Engineer: What is the target?

Analyst: An ATP-cone domain-containing protein from Candidatus Jorgensenbacteria, possibly just one domain of it. The site is mostly helical, mixing charged and nonpolar side chains beside a short glycine loop.

Engineer: The target sequence is: MAHLVIKRDGTQEPFDVGKIRHAIEAAAMEAKLSGERVAELVRDVSAVALECAGGRDEISTTELRDAILKELDVVEPFAAEAWRQHDRARRSWV

The starting binder, a nanobody, is: DVQLQASGGGSVQAGGSLRLSCVASQNISSFIFMGWYRQVPGSQRERVALILRSGSILAGSVEGRFTISRDNAKNSIYLQMNNLKPEDSAVYYCRAYDGNTYWGQGTQVTVSS

In silico complex, binder last:
């Protein structure tokens, strides 16, 4: 599993699955999904993110964000759009 | 009770091709992801390919040579392996994930120079 995340400005921070889960949760809540659906997305999409980061030492925030958004676009498009709106506001959950 | 049956391994000369198959005992659309992994004696299993609802990811060492695909009607995933190299020799395992991990039995791939 990746130990480091390479941020957009080139700086590094430790990989933190909690940040990923909180970001998915926030996006799903902004999409007005039920608590059960929010929990399901957090579990399933974070598992995808963890597997995508597996087998490597580093992953960029761009690469990680793109993997998460591609999955959300298929399973819950409104959550994907909520995430993109945060990116346009220059705030990153990951 | 999920069962995965892997097949298609064998011996081939470098530059050759093989196609691995993995058949699941249940509808594979219910899995969050599936993938192919390989292992040589004395090493940990390494991920070769991952297939998600949103697409696929290949390990860098096999990108451009291997393709992973899915056939929901046959409850199967496949690994098409082209331009094989001796370093691709390993036991290949399929995996499915739905919150629990399921492994198929290995299928041996041997590439001779």

Analyst: Numbering runs sequentially along each chain, without an antibody scheme. All structures and outcomes here come from computation, not laboratory measurement.

Engineer: What does the binder mutant p.Phe33His with p.Ser54Asp do?

Analyst: It is predicted to be severely damaging. Originally, Phe33 in CDR1 rests against target Glu51, while Ser54 in CDR2 touches target Lys70 and hydrogen-bonds to Glu71. Aspartate might repel that glutamate, but the mutant has no reliable pose, and neither substitution can be singled out.

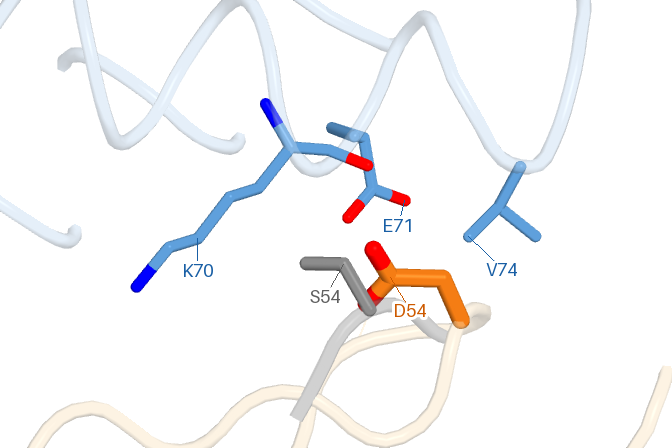
The p.Ser54Asp substitution overlaid on the earlier pose near target Lys70, Glu71 and Val74, with the old side chain gray, the new orange and target residues blue. Here and below, any dashes link polar atoms that lie close in one sampled model; the discussion ignores those that don't recur across predictions.

Engineer: And p.Ser54Met alone?

Analyst: Heavy damage is predicted. Methionine cannot replace serine's hydrogen bond to target Glu71 and only grazes Lys70, and the binder shifts.

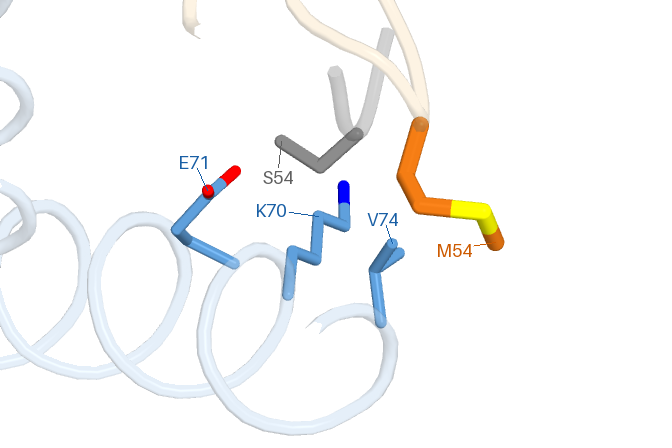
The p.Ser54Met substitution with target Lys70, Glu71 and Val74.

Engineer: What about p.Phe33Val?

Analyst: That is predicted to be very damaging. Valine keeps no stable target contact, and the binder sits differently. It may be too short to replace the ring against target Glu51.

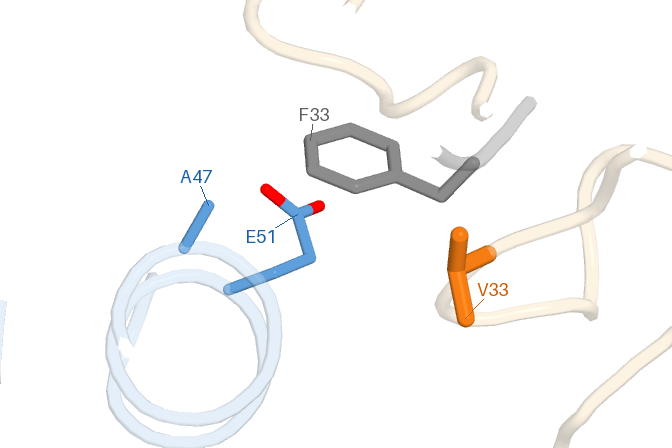
The p.Phe33Val substitution with target Ala47 and Glu51.

Engineer: How do p.Leu52Glu and p.Arg53Tyr fare together in CDR2?

Analyst: They are predicted to be strongly damaging. Leu52 lies against target Val48, and Arg53 brushes target Glu71, Val74 and Val75. No dependable pose remains. A charge against valine could be costly, as could losing arginine near a glutamate.

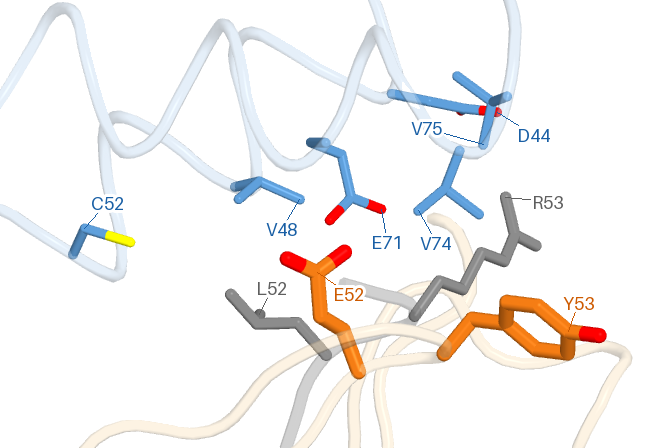
The p.Leu52Glu and p.Arg53Tyr substitutions overlaid on the earlier pose near target Val48, Glu71, Val74 and Val75.

Engineer: What happens with p.Phe33Lys?

Analyst: The prediction is severe damage. Lysine could in principle pair with target Glu51, yet no convincing pose emerges. The ring's flat surface may matter more than charge complementarity.

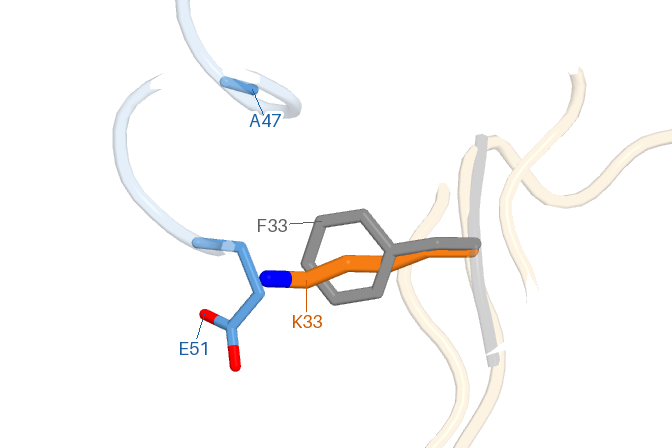
The p.Phe33Lys substitution overlaid on the earlier pose near target Ala47 and Glu51.

Engineer: And p.Phe33Trp with p.Ser54Gln?

Analyst: This mutant is predicted to be highly damaging, with no trustworthy placement. Both side chains grow, which might crowd target Glu51 and Glu71, though their effects are inseparable.

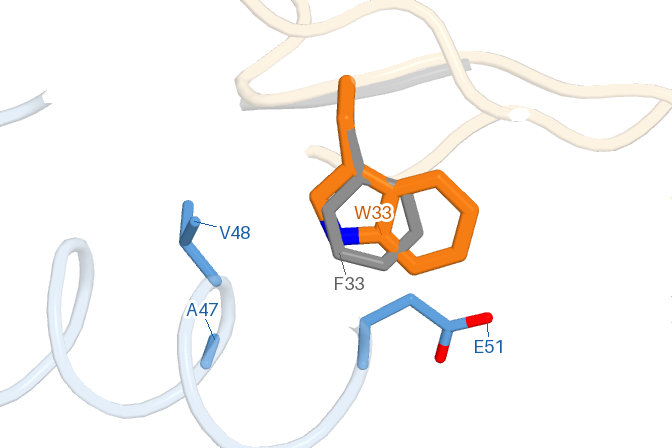
The p.Phe33Trp substitution overlaid on the earlier pose near target Ala47, Val48 and Glu51.

Engineer: What of p.Leu52Ala with p.Ile57Val?

Analyst: They are predicted to be very damaging, leaving the pose uncertain. These CDR2 residues normally cover target Val48 and Cys52, respectively, so shortening both probably removes useful nonpolar packing.

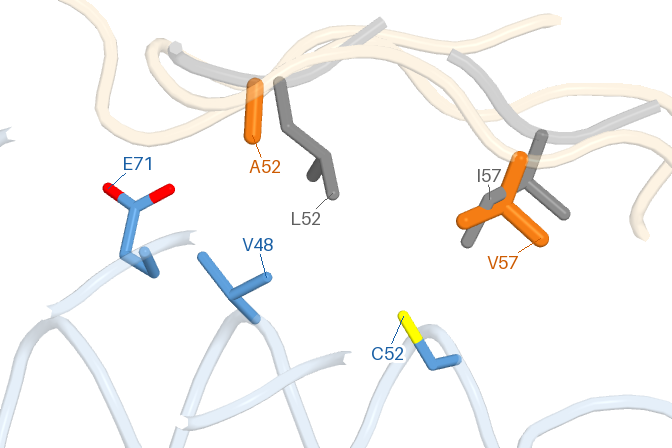
The p.Leu52Ala and p.Ile57Val substitutions with target Val48 and Cys52.

Engineer: How about p.Leu50Ala, p.Leu52Ile and p.Ser54Met, all in CDR2?

Analyst: The combination is predicted to be advantageous and becomes the best design so far. Ala50 still meets target Glu51, and Ile52 still meets Val48. Met54 gives up target Glu71 and lies along Asp66, Ala67 and Lys70, while binder Phe33 gains target Ala47 and Val48. Since methionine alone is damaging, one or both companion substitutions probably let the binder settle differently.

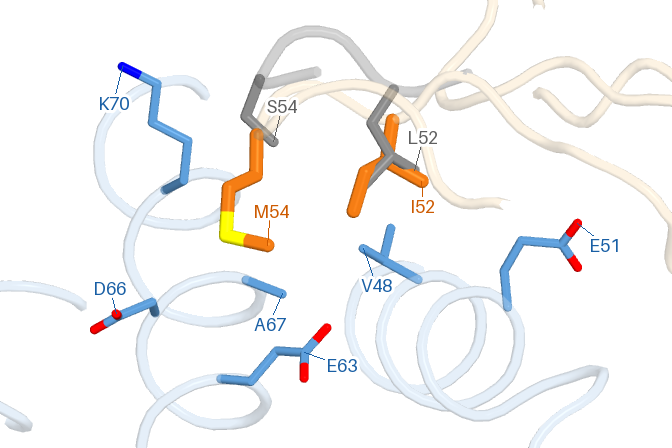
The p.Ser54Met and p.Leu52Ile substitutions, with the old binder overlaid on the new pose, near target Val48, Asp66, Ala67 and Lys70.

Engineer: From that design, what does p.Ala50Ser do?

Analyst: It too is predicted to be advantageous, and is carried forward. Serine keeps the contact with target Glu51 and adds a hydrogen bond to it. A small hydroxyl donor suits a carboxylate, which likely explains the gain.

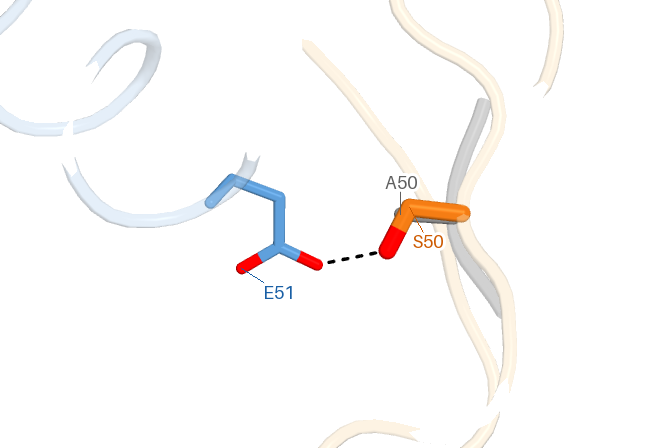
The p.Ala50Ser substitution with target Glu51.

Engineer: And p.Phe33Tyr with p.Met54Leu?

Analyst: Against the Ser50 design, they are predicted to be strongly damaging. Tyr33 loses target Val48, and Leu54 loses target Asp66. The binder's framework also suffers, with Tyr37 no longer packing against target Glu51 and Arg47 losing a hydrogen bond to the target's Cys52 backbone. Either substitution could be responsible.

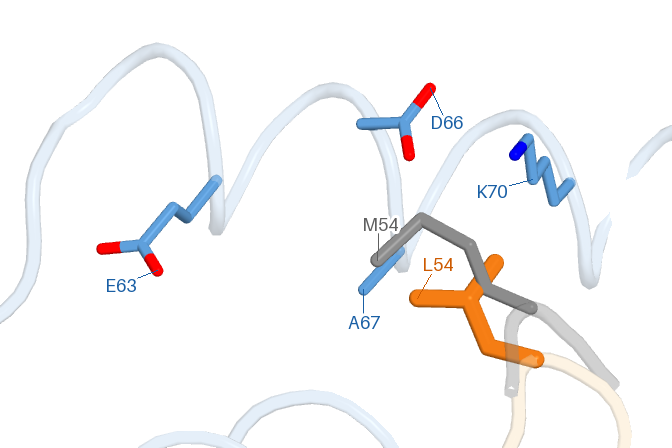
The p.Met54Leu substitution with target Asp66, Ala67 and Lys70.

Engineer: What about p.Phe33Ser plus p.Tyr97Trp and p.Gly99Leu in CDR3?

Analyst: Severe damage is predicted, without a credible pose. Beforehand, Tyr97 hydrogen-bonds to target Asp44 and rests on Ala47, while Gly99 skims target Arg43 and Asp44. The mutant removes the Phe33 ring and Tyr97 hydroxyl and adds bulk, so the cause is unresolved.

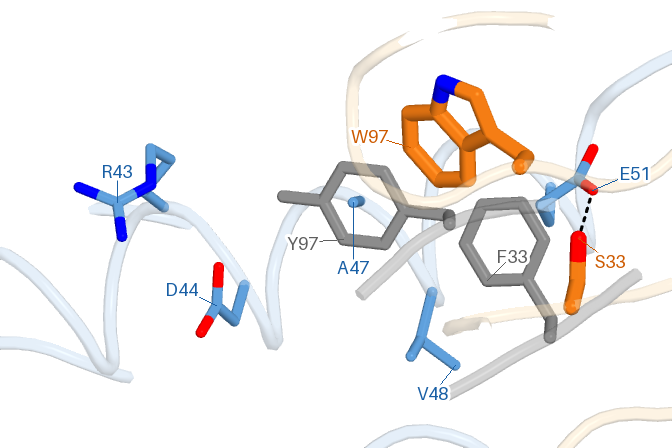
The p.Tyr97Trp and p.Phe33Ser substitutions with target Asp44, Ala47, Val48 and Glu51.

Engineer: And p.Phe33Arg with p.Tyr97Phe?

Analyst: These are predicted to be highly damaging, again with no reliable placement. Arginine brings charge toward nonpolar target Ala47 and Val48, and phenylalanine cannot hydrogen-bond to target Asp44. Both may contribute.

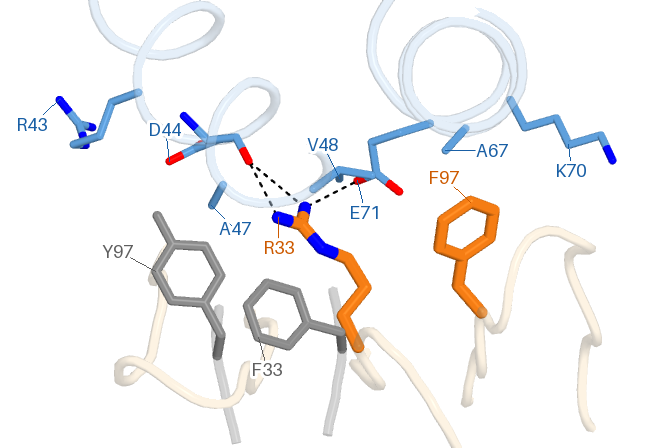
The p.Phe33Arg and p.Tyr97Phe substitutions with target Asp44, Ala47 and Val48.

Engineer: What does p.Phe33His do by itself?

Analyst: It is predicted to be damaging, though less drastically. The pose changes, and histidine keeps target Val48 but loses Ala47 and Glu51. A smaller, more polar ring seems only a partial substitute.

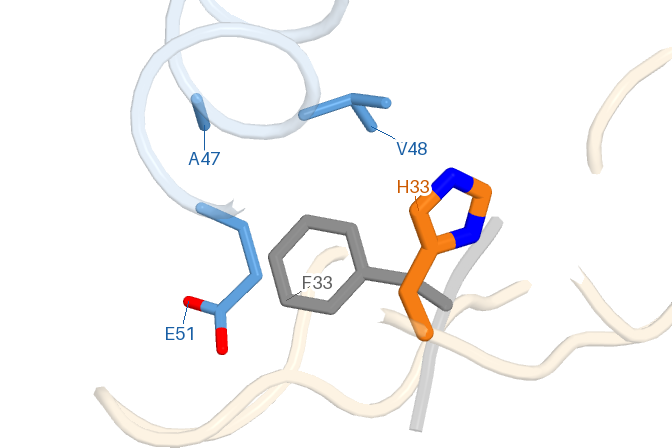
The p.Phe33His substitution with target Ala47, Val48 and Glu51.

Engineer: How does p.Ala59Asn in CDR2 fare?

Analyst: It is predicted to be very damaging. Alanine nestles against target Gly55, whereas asparagine finds no lasting contact. Despite new contacts elsewhere, binder Ile52 leaves target Val48 and binder Arg53 stops packing against target Glu71. The loop may have room only for a small residue.

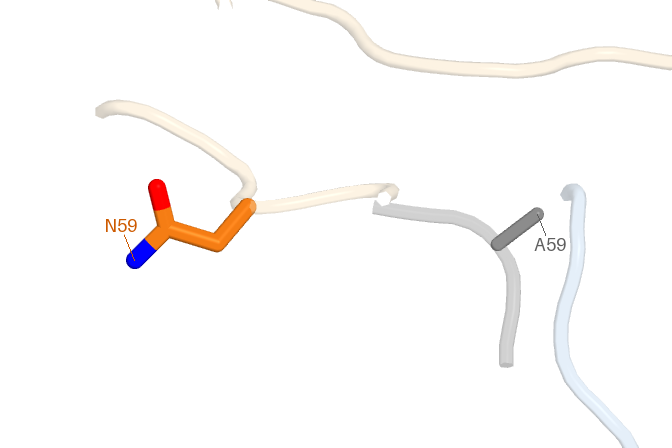
The p.Ala59Asn substitution, with the old binder overlaid on the new pose and no target residue near enough to draw.

Engineer: And p.Ile32Leu with p.Phe33Val in CDR1?

Analyst: The pair is predicted to be strongly damaging. Leu32 keeps target Asp44 and adds Val48, but Val33 misses target Ala47. Binder Tyr37 loses its hydrogen bond to target Glu51, although binder Arg47 gains a salt bridge there. Valine's earlier result makes it the likelier cause.

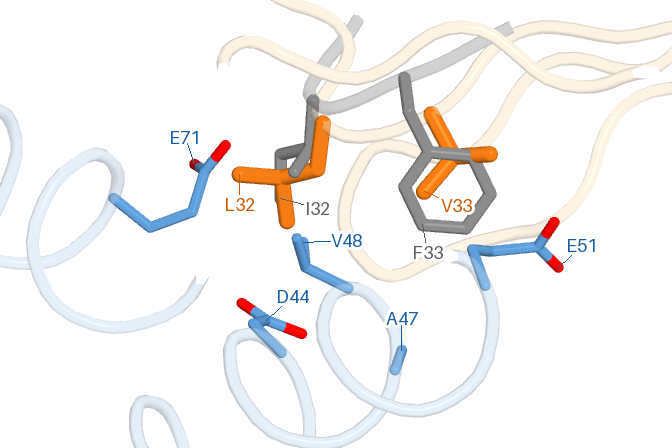
The p.Phe33Val and p.Ile32Leu substitutions with target Asp44, Ala47, Val48 and Glu51.

Engineer: What about the reversion p.Met54Ser?

Analyst: It is predicted to be tolerated, with essentially no change, so Met54 stays. Serine recovers hydrogen bonding to target Glu71, while contacts with target Asp66 and Ala67 disappear and binder Phe33 loses target Ala47 and Val48. The two arrangements appear to balance, suggesting methionine is not essential.

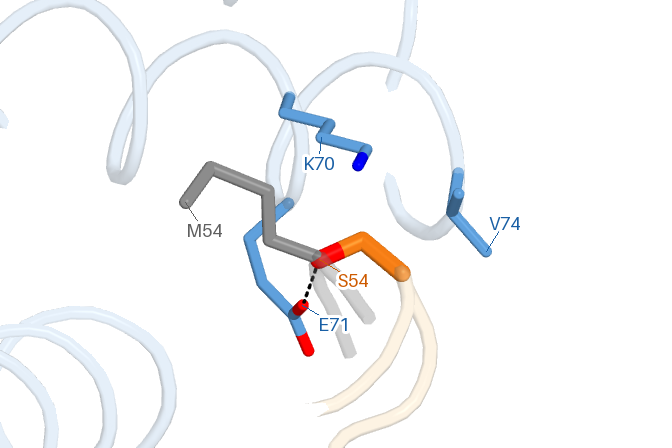
The p.Met54Ser substitution, with the old binder overlaid on the new pose, near target Lys70, Glu71 and Val74.

Engineer: And p.Ala59Val with p.Gly99Pro?

Analyst: Heavy damage is predicted. Pro99 settles against target Arg43, but Val59 loses target Gly55, and binder Arg47 loses its bond to the target's Cys52 backbone. This echoes asparagine at binder position 59, though proline may share the blame.

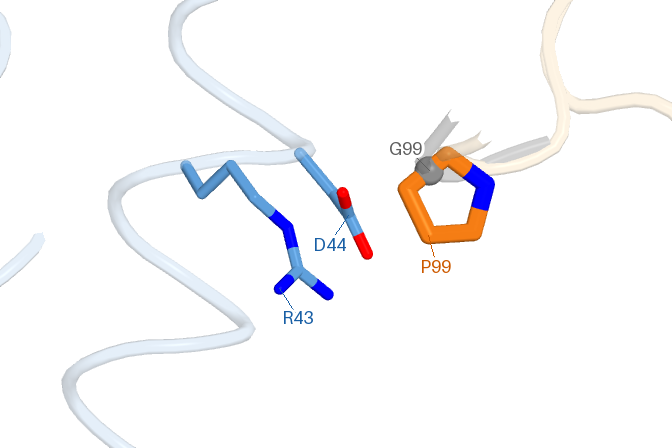
The p.Gly99Pro substitution with target Arg43 and Asp44.

Engineer: What do p.Ser56Pro in CDR2 and p.Asp98Ser in CDR3 do?

Analyst: They are predicted to be advantageous and are kept. Neither position consistently touches the target before or after, although binder Ile57 gains contact with target Glu51. Proline might stiffen CDR2, and losing aspartate might ease repulsion from an acidic site, but the contacts do not establish either explanation.

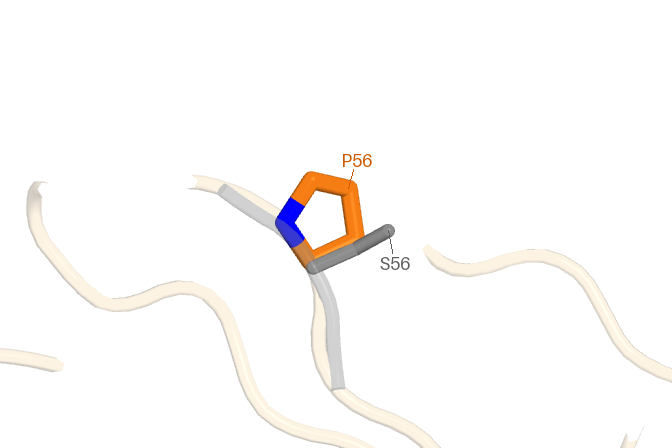
The p.Ser56Pro substitution, with no target residue near enough to draw.

Engineer: Which design is best overall?

Analyst: The one carrying p.Leu50Ser, p.Leu52Ile, p.Ser54Met, p.Ser56Pro and p.Asp98Ser. It is predicted to be far better than the start, with a confidently modelled interface.

Its sequence is: DVQLQASGGGSVQAGGSLRLSCVASQNISSFIFMGWYRQVPGSQRERVASIIRMGPILAGSVEGRFTISRDNAKNSIYLQMNNLKPEDSAVYYCRAYSGNTYWGQGTQVTVSS

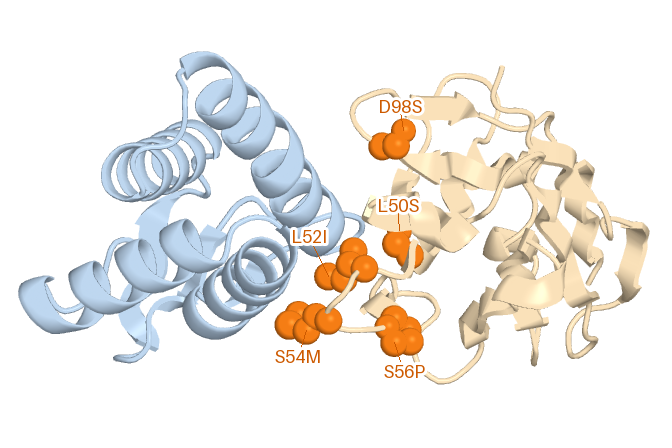
The final complex, with the target pale blue, the binder pale orange and side chains differing from the start as orange spheres.

Engineer: What does this target want from a binder?

Analyst: The predictions favor surrounding target Glu51 with polar partners: hydrogen bonds from binder Tyr37 and Ser50, and a salt bridge from binder Arg95. Nearby, binder Arg47 and Gly60 bond to the target's backbone.

They also favor nonpolar cover for target Ala47, Val48 and Cys52, supplied by binder Phe33, Ile52 and Ile57. At the edges, binder Ile32 and Tyr97 meet target Asp44, and binder Arg53 pairs with target Glu71, though none of these three is changed in isolation. Binder position 54 accepts serine or, with suitable neighbors, methionine.

Above all, the predictions argue against replacing binder Phe33 or enlarging binder Ala59. More tentatively, they discourage shrinking or charging the binder's nonpolar residues at positions 52 and 57.